# Tuning a minibinder against a DUF192 domain protein

Target, a DUF192 domain-containing protein from Spirochaetales: MFRKNLKAGEGMLFVFPADQYLSFWMKDTHIPLSIAFLAKDGEILQIDDLKPLSLRTVRSRRSARYALEVLQGSFSDLDVKPGHKIGLPEDFR

Starting minibinder, 88 residues: MEAFPDESAPLLPSQAVRYKDEEITISFEEDEDGVIGFRIEDPDGEVLYENRIPSDPRSRARFEVEIEDFTMSGYVERYDGFFILVIE

Predicted complex (target, then binder):
């Protein structure tokens, strides 16, 4: 399991009530982010880099339970890849 | 006298999220006191829900909003530098 420091206000976790295909876009977002789509057990299914202000929808290729957004580069700096697991607070599982 | 003019500070992302065949936009804004506002909008930019997230650690801002033909409810929480949105 891996952990790295993230800057305050730079991470967001979206928690859904059921596994489903997820869609996100960066309409009004001015900073480059990356998104990881996660299975219920915290496995990373997919990681995408998001272009600032892009109107293109980014979709999960598999059903996911969570989406985790961080500053672009954060996953690569931590050597985080699909198949790895993110440790989630127990209150959200 | 002017304090920090932080109007150019990075904004939290505004995200279009598709839920139950409806597209909504979820956004966060931080004011000059560090208080985070939470907003849910329809695709036309109309505000469906808006509130402030409590500054206390692990405090939750609960929401319940009508979206077309269903109710979406949940909460937003601050967690050690992360913002967590839970849809229930």
């Amino acid at each position: 399991m891996f952990r790295k420091n993230l800057k305050a206000g730079e991470g967001m976790l979206f928690v859904f009530p059921a596994d489903q295909y997820l869609s996100f876009w960066m309409k009004d977002t001015h900073i480059p982010l990356s998104i990881a789509f996660l299975a219920k057990d915290g496995e990373i299914l997919q990681i995408d880099d998001l272009k600032p202000l892009s109107l293109r929808t980014v979709r999960s290729r598999r059903s996911a339970r969570y989406a985790l957004e961080v500053l672009q580069g954060s996953f690569s700096d931590l050597d985080v890849k699909p198949g790895h697991k993110i440790g989630l607070p127990e209150d959200f599982r | 006298m002017e304090a920090f003019p932080d109007e150019s500070a990075p904004l939290l992302p505004s995200q279009a999220v598709r839920y139950k065949d409806e597209e909504i936009t979820i956004s966060f804004e931080e004011d000059e006191d560090g208080v985070i506002g939470f907003r849910i909008e329809d695709p036309d930019g109309e505000v469906l829900y808006e509130n402030r997230i409590p500054s206390d650690p692990r405090s939750r801002a609960r929401f319940e909003v009508e979206i077309e033909d269903f109710t979406m409810s949940g909460y937003v929480e601050r967690y050690d530098g992360f913002f967590i949105l839970v849809i229930e």

The site centers on a largely hydrophobic target strand running from Gly11 to Phe16. Binder strand 7 pairs with it through backbone hydrogen bonds, while binder strand 1 reaches across to target Phe24 and Trp25. All structures and outcomes here are computed, with nothing measured. Each round edits the parent, meaning the best design so far.

## Strands 1 and 7

In the Q15R/L85R variant, predicted recognition of the target is far poorer. In the parent, binder Gln15 and Leu85 both touch target Phe14, and Gln15 hydrogen-bonds to target Glu69. The variant yields no reliable bound structure. Burying charge beside that aromatic ring is a plausible problem, though either arginine could be responsible.

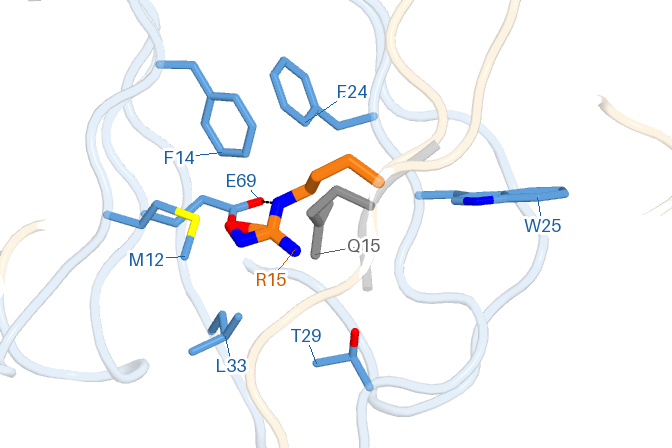
Q15R near target Phe14, Phe24 and Glu69, with the old side chain gray, the new one orange and target residues blue. Only one of the repeated predictions is pictured each time, with dashes for its possible hydrogen bonds; the discussion ignores those that don't recur across predictions.

Here's my read on Q15Y/E88L: probably a loss in predicted affinity. Binder Tyr15 reaches target Met12 but gives up the Phe24 contact and the hydrogen bond to Glu69. Binder position 88 only grazes target Pro17 either way, so I suspect the tyrosine.

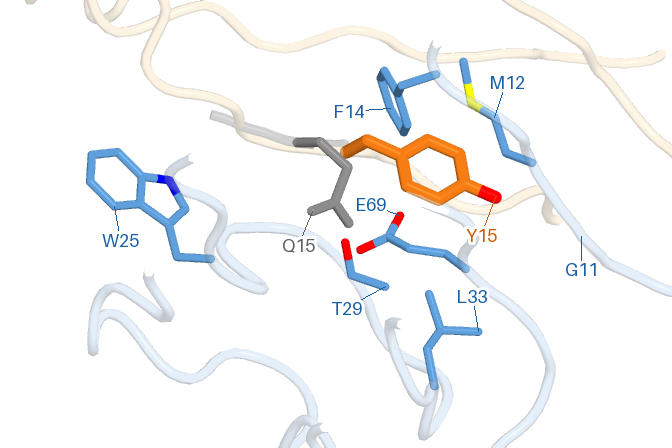
Q15Y with target Met12, Phe14 and Glu69.

Here A16K/F82I keeps modelled binding about steady. Binder Lys16 lies against target Trp25, as alanine does. Binder Ile82 holds target Gly11 and Met12 but loses Leu68, apparently at little cost. The parent stays.

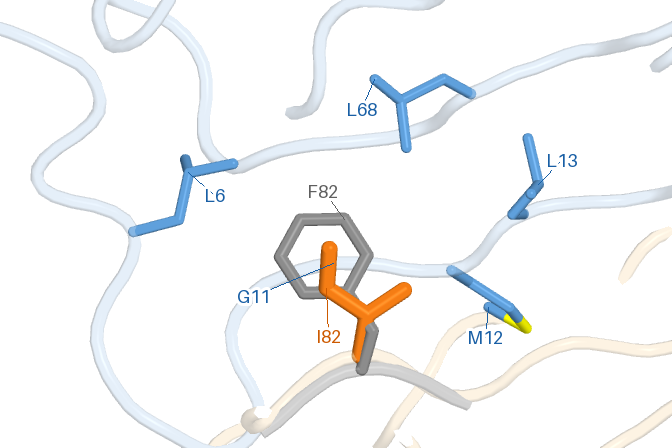
F82I with target Gly11, Met12 and Leu68.

Swapping in S14G/F83H is expected to weaken the binder. Binder Ser14 touches target Asp28 and makes a backbone hydrogen bond to Thr29, whereas glycine only skims that region and the pose shifts. Binder His83 keeps the backbone bonds to target Gly11 and Leu13. Glycine may loosen strand 1, but the edits aren't separated.

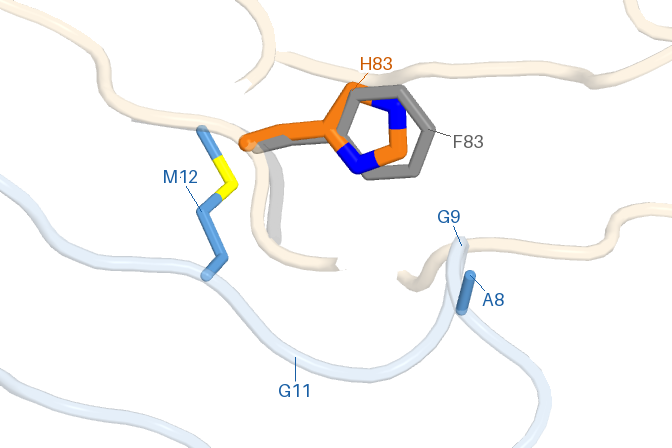
F83H with target Gly11 and Met12.

In the L85I variant, predicted recognition is better, and it becomes the parent. Binder Ile85 keeps the backbone bonds to target Leu13 and Val15 and now contacts Met12 as well as Phe14. Nearby, binder Ile26 reaches target Phe14, and binder Gln15 trades its Glu69 hydrogen bond for one to the target Trp25 backbone. Isoleucine's beta branch suits a strand and seems to fill this spot more snugly.

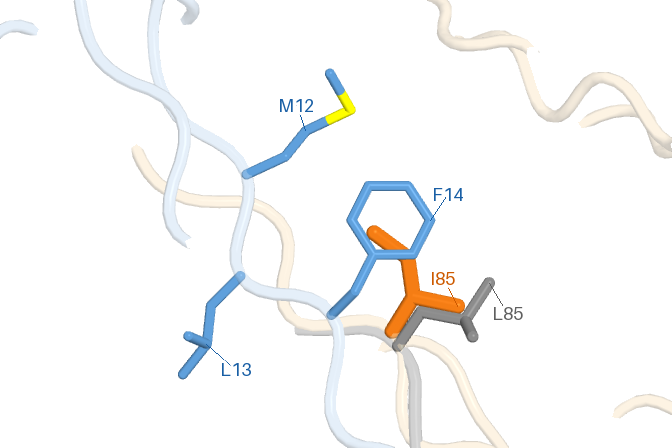
L85I with target Met12, Leu13 and Phe14.

## Strand 6

My read on Y75F is probably no real difference in computed affinity. Binder Tyr75 only brushes target Phe92, and phenylalanine makes no lasting contact. The hydroxyl looks dispensable, and the parent is unchanged.

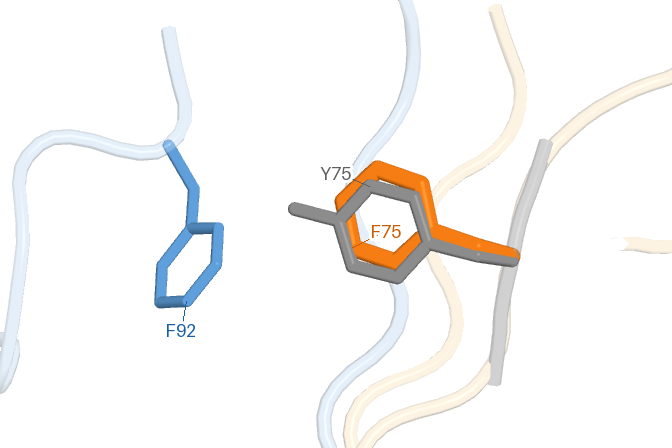
Y75F beside target Phe92.

## The target's aromatic patch and its flanks

Here V17D lowers predicted binding sharply. Binder Val17 rests against target Phe24, but aspartate finds no stable partner. The pose shifts, and binder Ser14 loses its bond to target Thr29. A carboxylate is costly to strip of water, and this nonpolar patch presumably offers nothing in return.

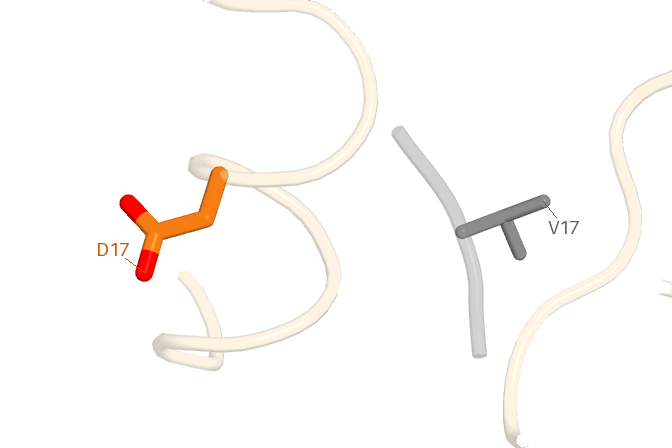
V17D, with the old binder laid onto the new pose and no target residue close enough to draw.

With L11S/I85L, expect a weaker binder. Serine at binder position 11 drops leucine's contact with target Ile31, binder Leu85 loses target Met12, and the pose moves. Undoing L85I could explain the decline, so the serine's share is unclear.

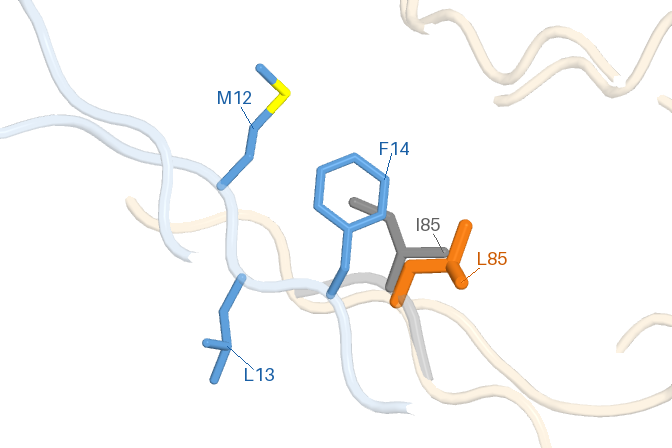
I85L with target Met12, Leu13 and Phe14.

In the I85N/I87L variant, modelled recognition is far poorer. Both binder isoleucines pair with the target strand, with Ile87 also covering target Phe16 and Pro17. No trustworthy pose emerges after the edits. I suspect asparagine, which is polar and a poor strand former, more than the conservative leucine.

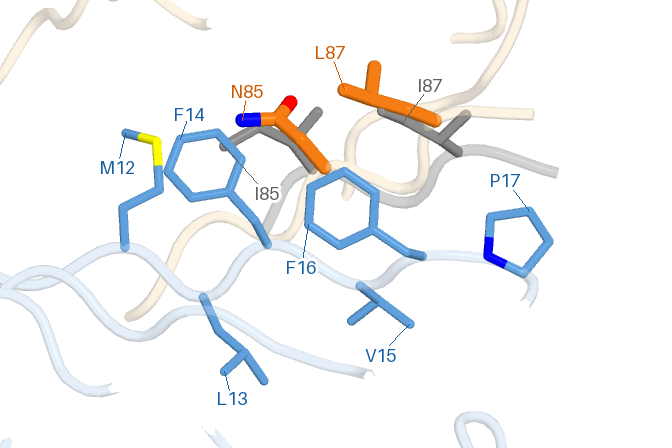
I85N/I87L along the target strand from Met12 to Pro17.

I read I85Y as probably a large loss in predicted affinity. Binder Tyr85 keeps the backbone bonds and still touches target Met12 and Phe14. However, the pose shifts, and binder Gln15 loses target Met12 and its bond to Trp25. The ring seems too bulky to fit without displacing its neighbors.

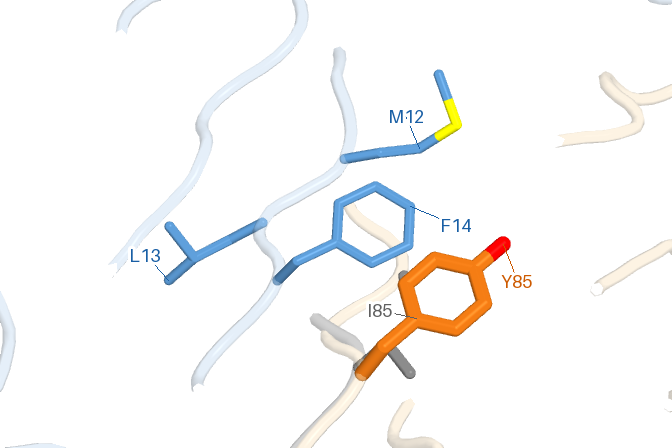
I85Y against target Met12, Leu13 and Phe14.

V17S/I85L lowers computed binding steeply. Binder Ser17 loses target Phe24 and only grazes Phe16 and Ser23, while binder Leu85 again misses target Met12. Binder Ala16 also loses its backbone pairing with target Trp25. Thinning the nonpolar contact on both strands probably compounds the damage.

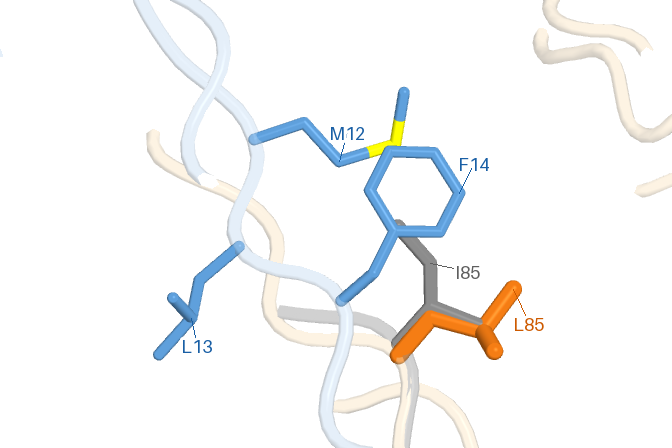
I85L beside target Met12 and Phe14.

Swapping in V17S/Y19I should leave a weaker binder, by prediction. This time binder Ser17 stays against target Phe24, but binder Ile19 loses the contact tyrosine makes with target Phe16. Both edits reduce the cover over the aromatic patch, and either could matter.

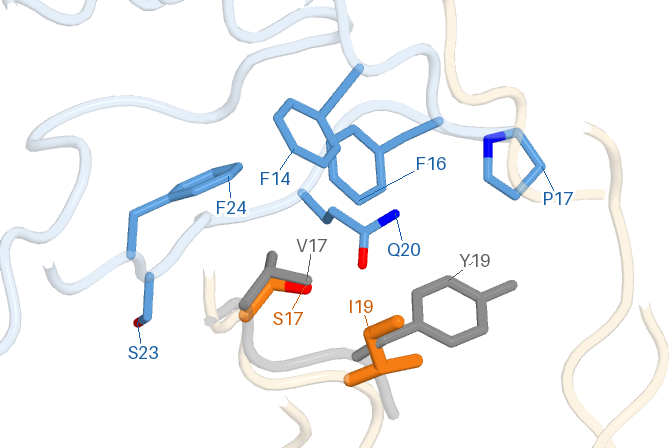
V17S/Y19I near target Phe16, Pro17 and Phe24.

## Around target Phe92 and Met12

In the L12V/I84T variant, predicted recognition is poorer. Binder Val12 loses leucine's faint contact with target Ile31. Binder Thr84 keeps target Leu13 but loses Phe92. A smaller, more polar residue between those hydrophobic side chains is the likelier cause.

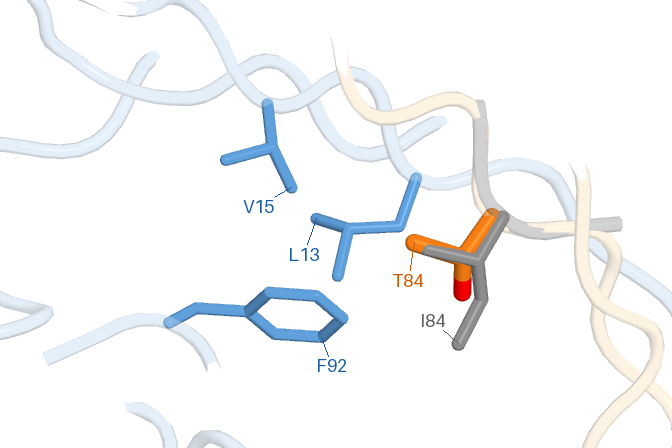
I84T with target Leu13, Val15 and Phe92.

My read on P13L/E77Y is a probable gain in modelled affinity, and both edits carry forward. Binder Pro13 touches target Met12, and leucine adds Gly11 and Leu33. It also supplies a backbone NH, which may suit strand 1. Binder Tyr77 only skims target Asp91 and Phe92, though it removes a negative charge near that aspartate. The credit can't be divided.

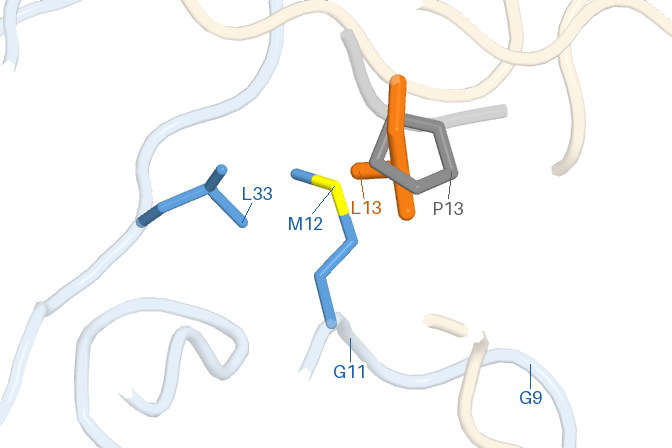
P13L with target Gly11, Met12 and Leu33.

Here E23R/I84M leaves predicted binding about level, so the parent stays. Binder position 23 lies against target Trp25 with either charge. Binder Met84 keeps both target Leu13 and Phe92, which fits a need for nonpolar reach more than one exact shape.

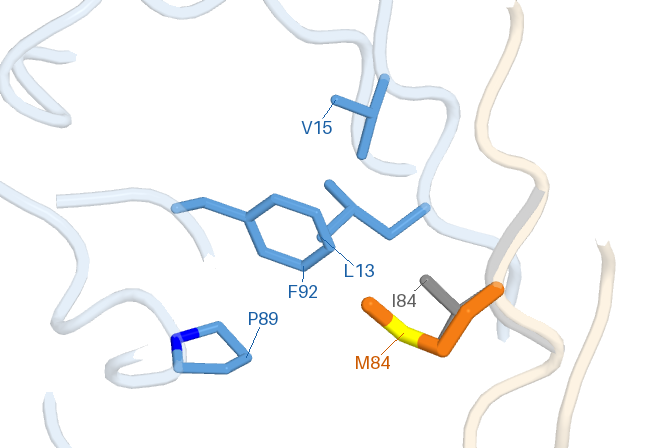
I84M with target Leu13 and Phe92.

## Outside the contact surface

Swapping in F4M/R78H is expected to leave an equally good binder. Neither binder position has a lasting target contact before or after, so the flat result makes sense. Neither edit is kept.

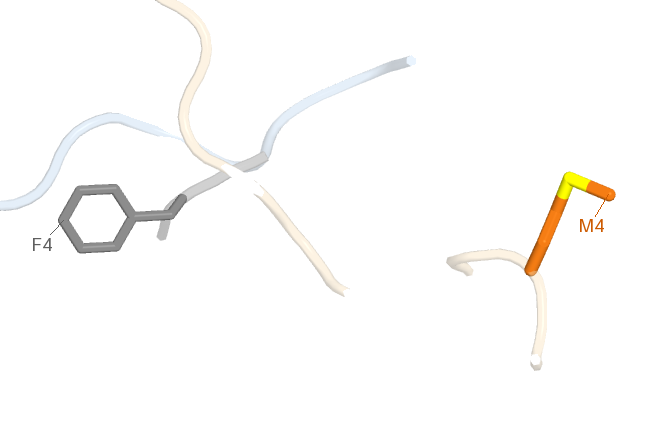
F4M, with the old binder overlaid on the new pose and no target residue near enough to show.

## Target Phe16 and the loop before Gly11

In the V17M/D80Y variant, predicted recognition is better, making it the parent. Binder Met17 spans target Phe14, Phe16 and Phe24, where the outgoing valine holds only Phe24. Binder Tyr80 newly brushes target Lys7, Ala8 and Gly9, and binder Ser14 gains hydrogen bonds to target Asp28 and Thr29. Flexible methionine fitting among the rings is my preferred explanation, but it isn't tested alone.

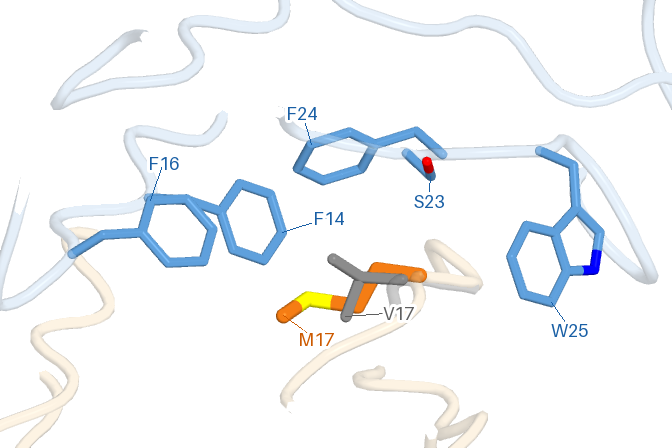
V17M among target Phe14, Phe16 and Phe24.

I read F82R/I87L as probably no real difference in computed affinity, and the parent stands. Binder Arg82 gives up target Leu6, Met12 and Val70 but hydrogen-bonds to the Gly9 backbone, perhaps compensating. Binder Leu87 loses target Pro17 while keeping Phe16 and the backbone bond to Val15. That tolerance points further toward asparagine as the trouble in I85N/I87L.

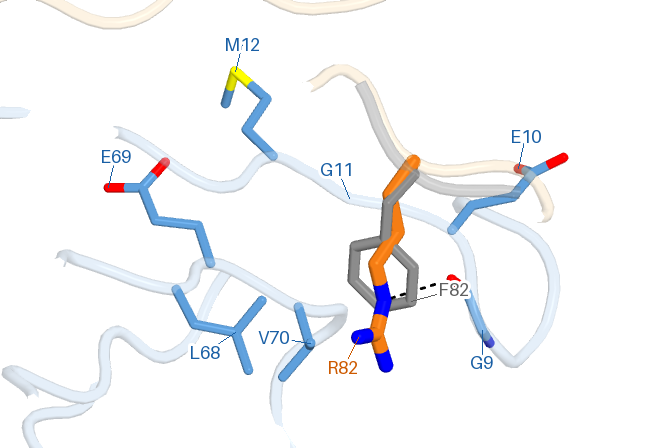
F82R with target Gly9, Glu10, Gly11 and Leu68.

## What this target wants

The best design carries P13L/V17M/E77Y/D80Y/L85I and is predicted to bind far better than the start: MEAFPDESAPLLLSQAMRYKDEEITISFEEDEDGVIGFRIEDPDGEVLYENRIPSDPRSRARFEVEIEDFTMSGYVYRYYGFFIIVIE

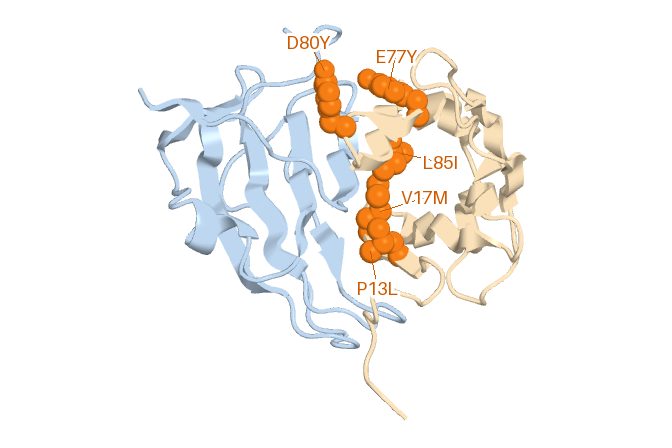
The final complex, target pale blue and binder pale orange, with side chains changed from the start as orange spheres.

The predictions favor a binder that pairs with the target strand through positions 83, 85 and 87, then covers its exposed side chains with well-fitting nonpolar ones. Binder position 85, over target Met12 and Phe14, does best with isoleucine. Leucine is weaker, tyrosine is far weaker, and variants carrying arginine or asparagine there lose a reliable pose.

Binder position 17 favors a hydrophobic residue facing target Phe14, Phe16 and Phe24, with methionine in the best design. Avoid aspartate there, and be wary of serine. Position 84 appears to need isoleucine or methionine to bridge target Leu13 and Phe92.

On weaker evidence from paired edits, the predictions favor binder Leu13 against target Met12, Ser14 and Gln15 for their hydrogen bonds, and Tyr19 against target Phe16. Tyr77 and Tyr80 accompany gains but make little contact. Binder positions 16, 23 and 82 look forgiving, even of positive charge, so they are better places for it than the hydrophobic center.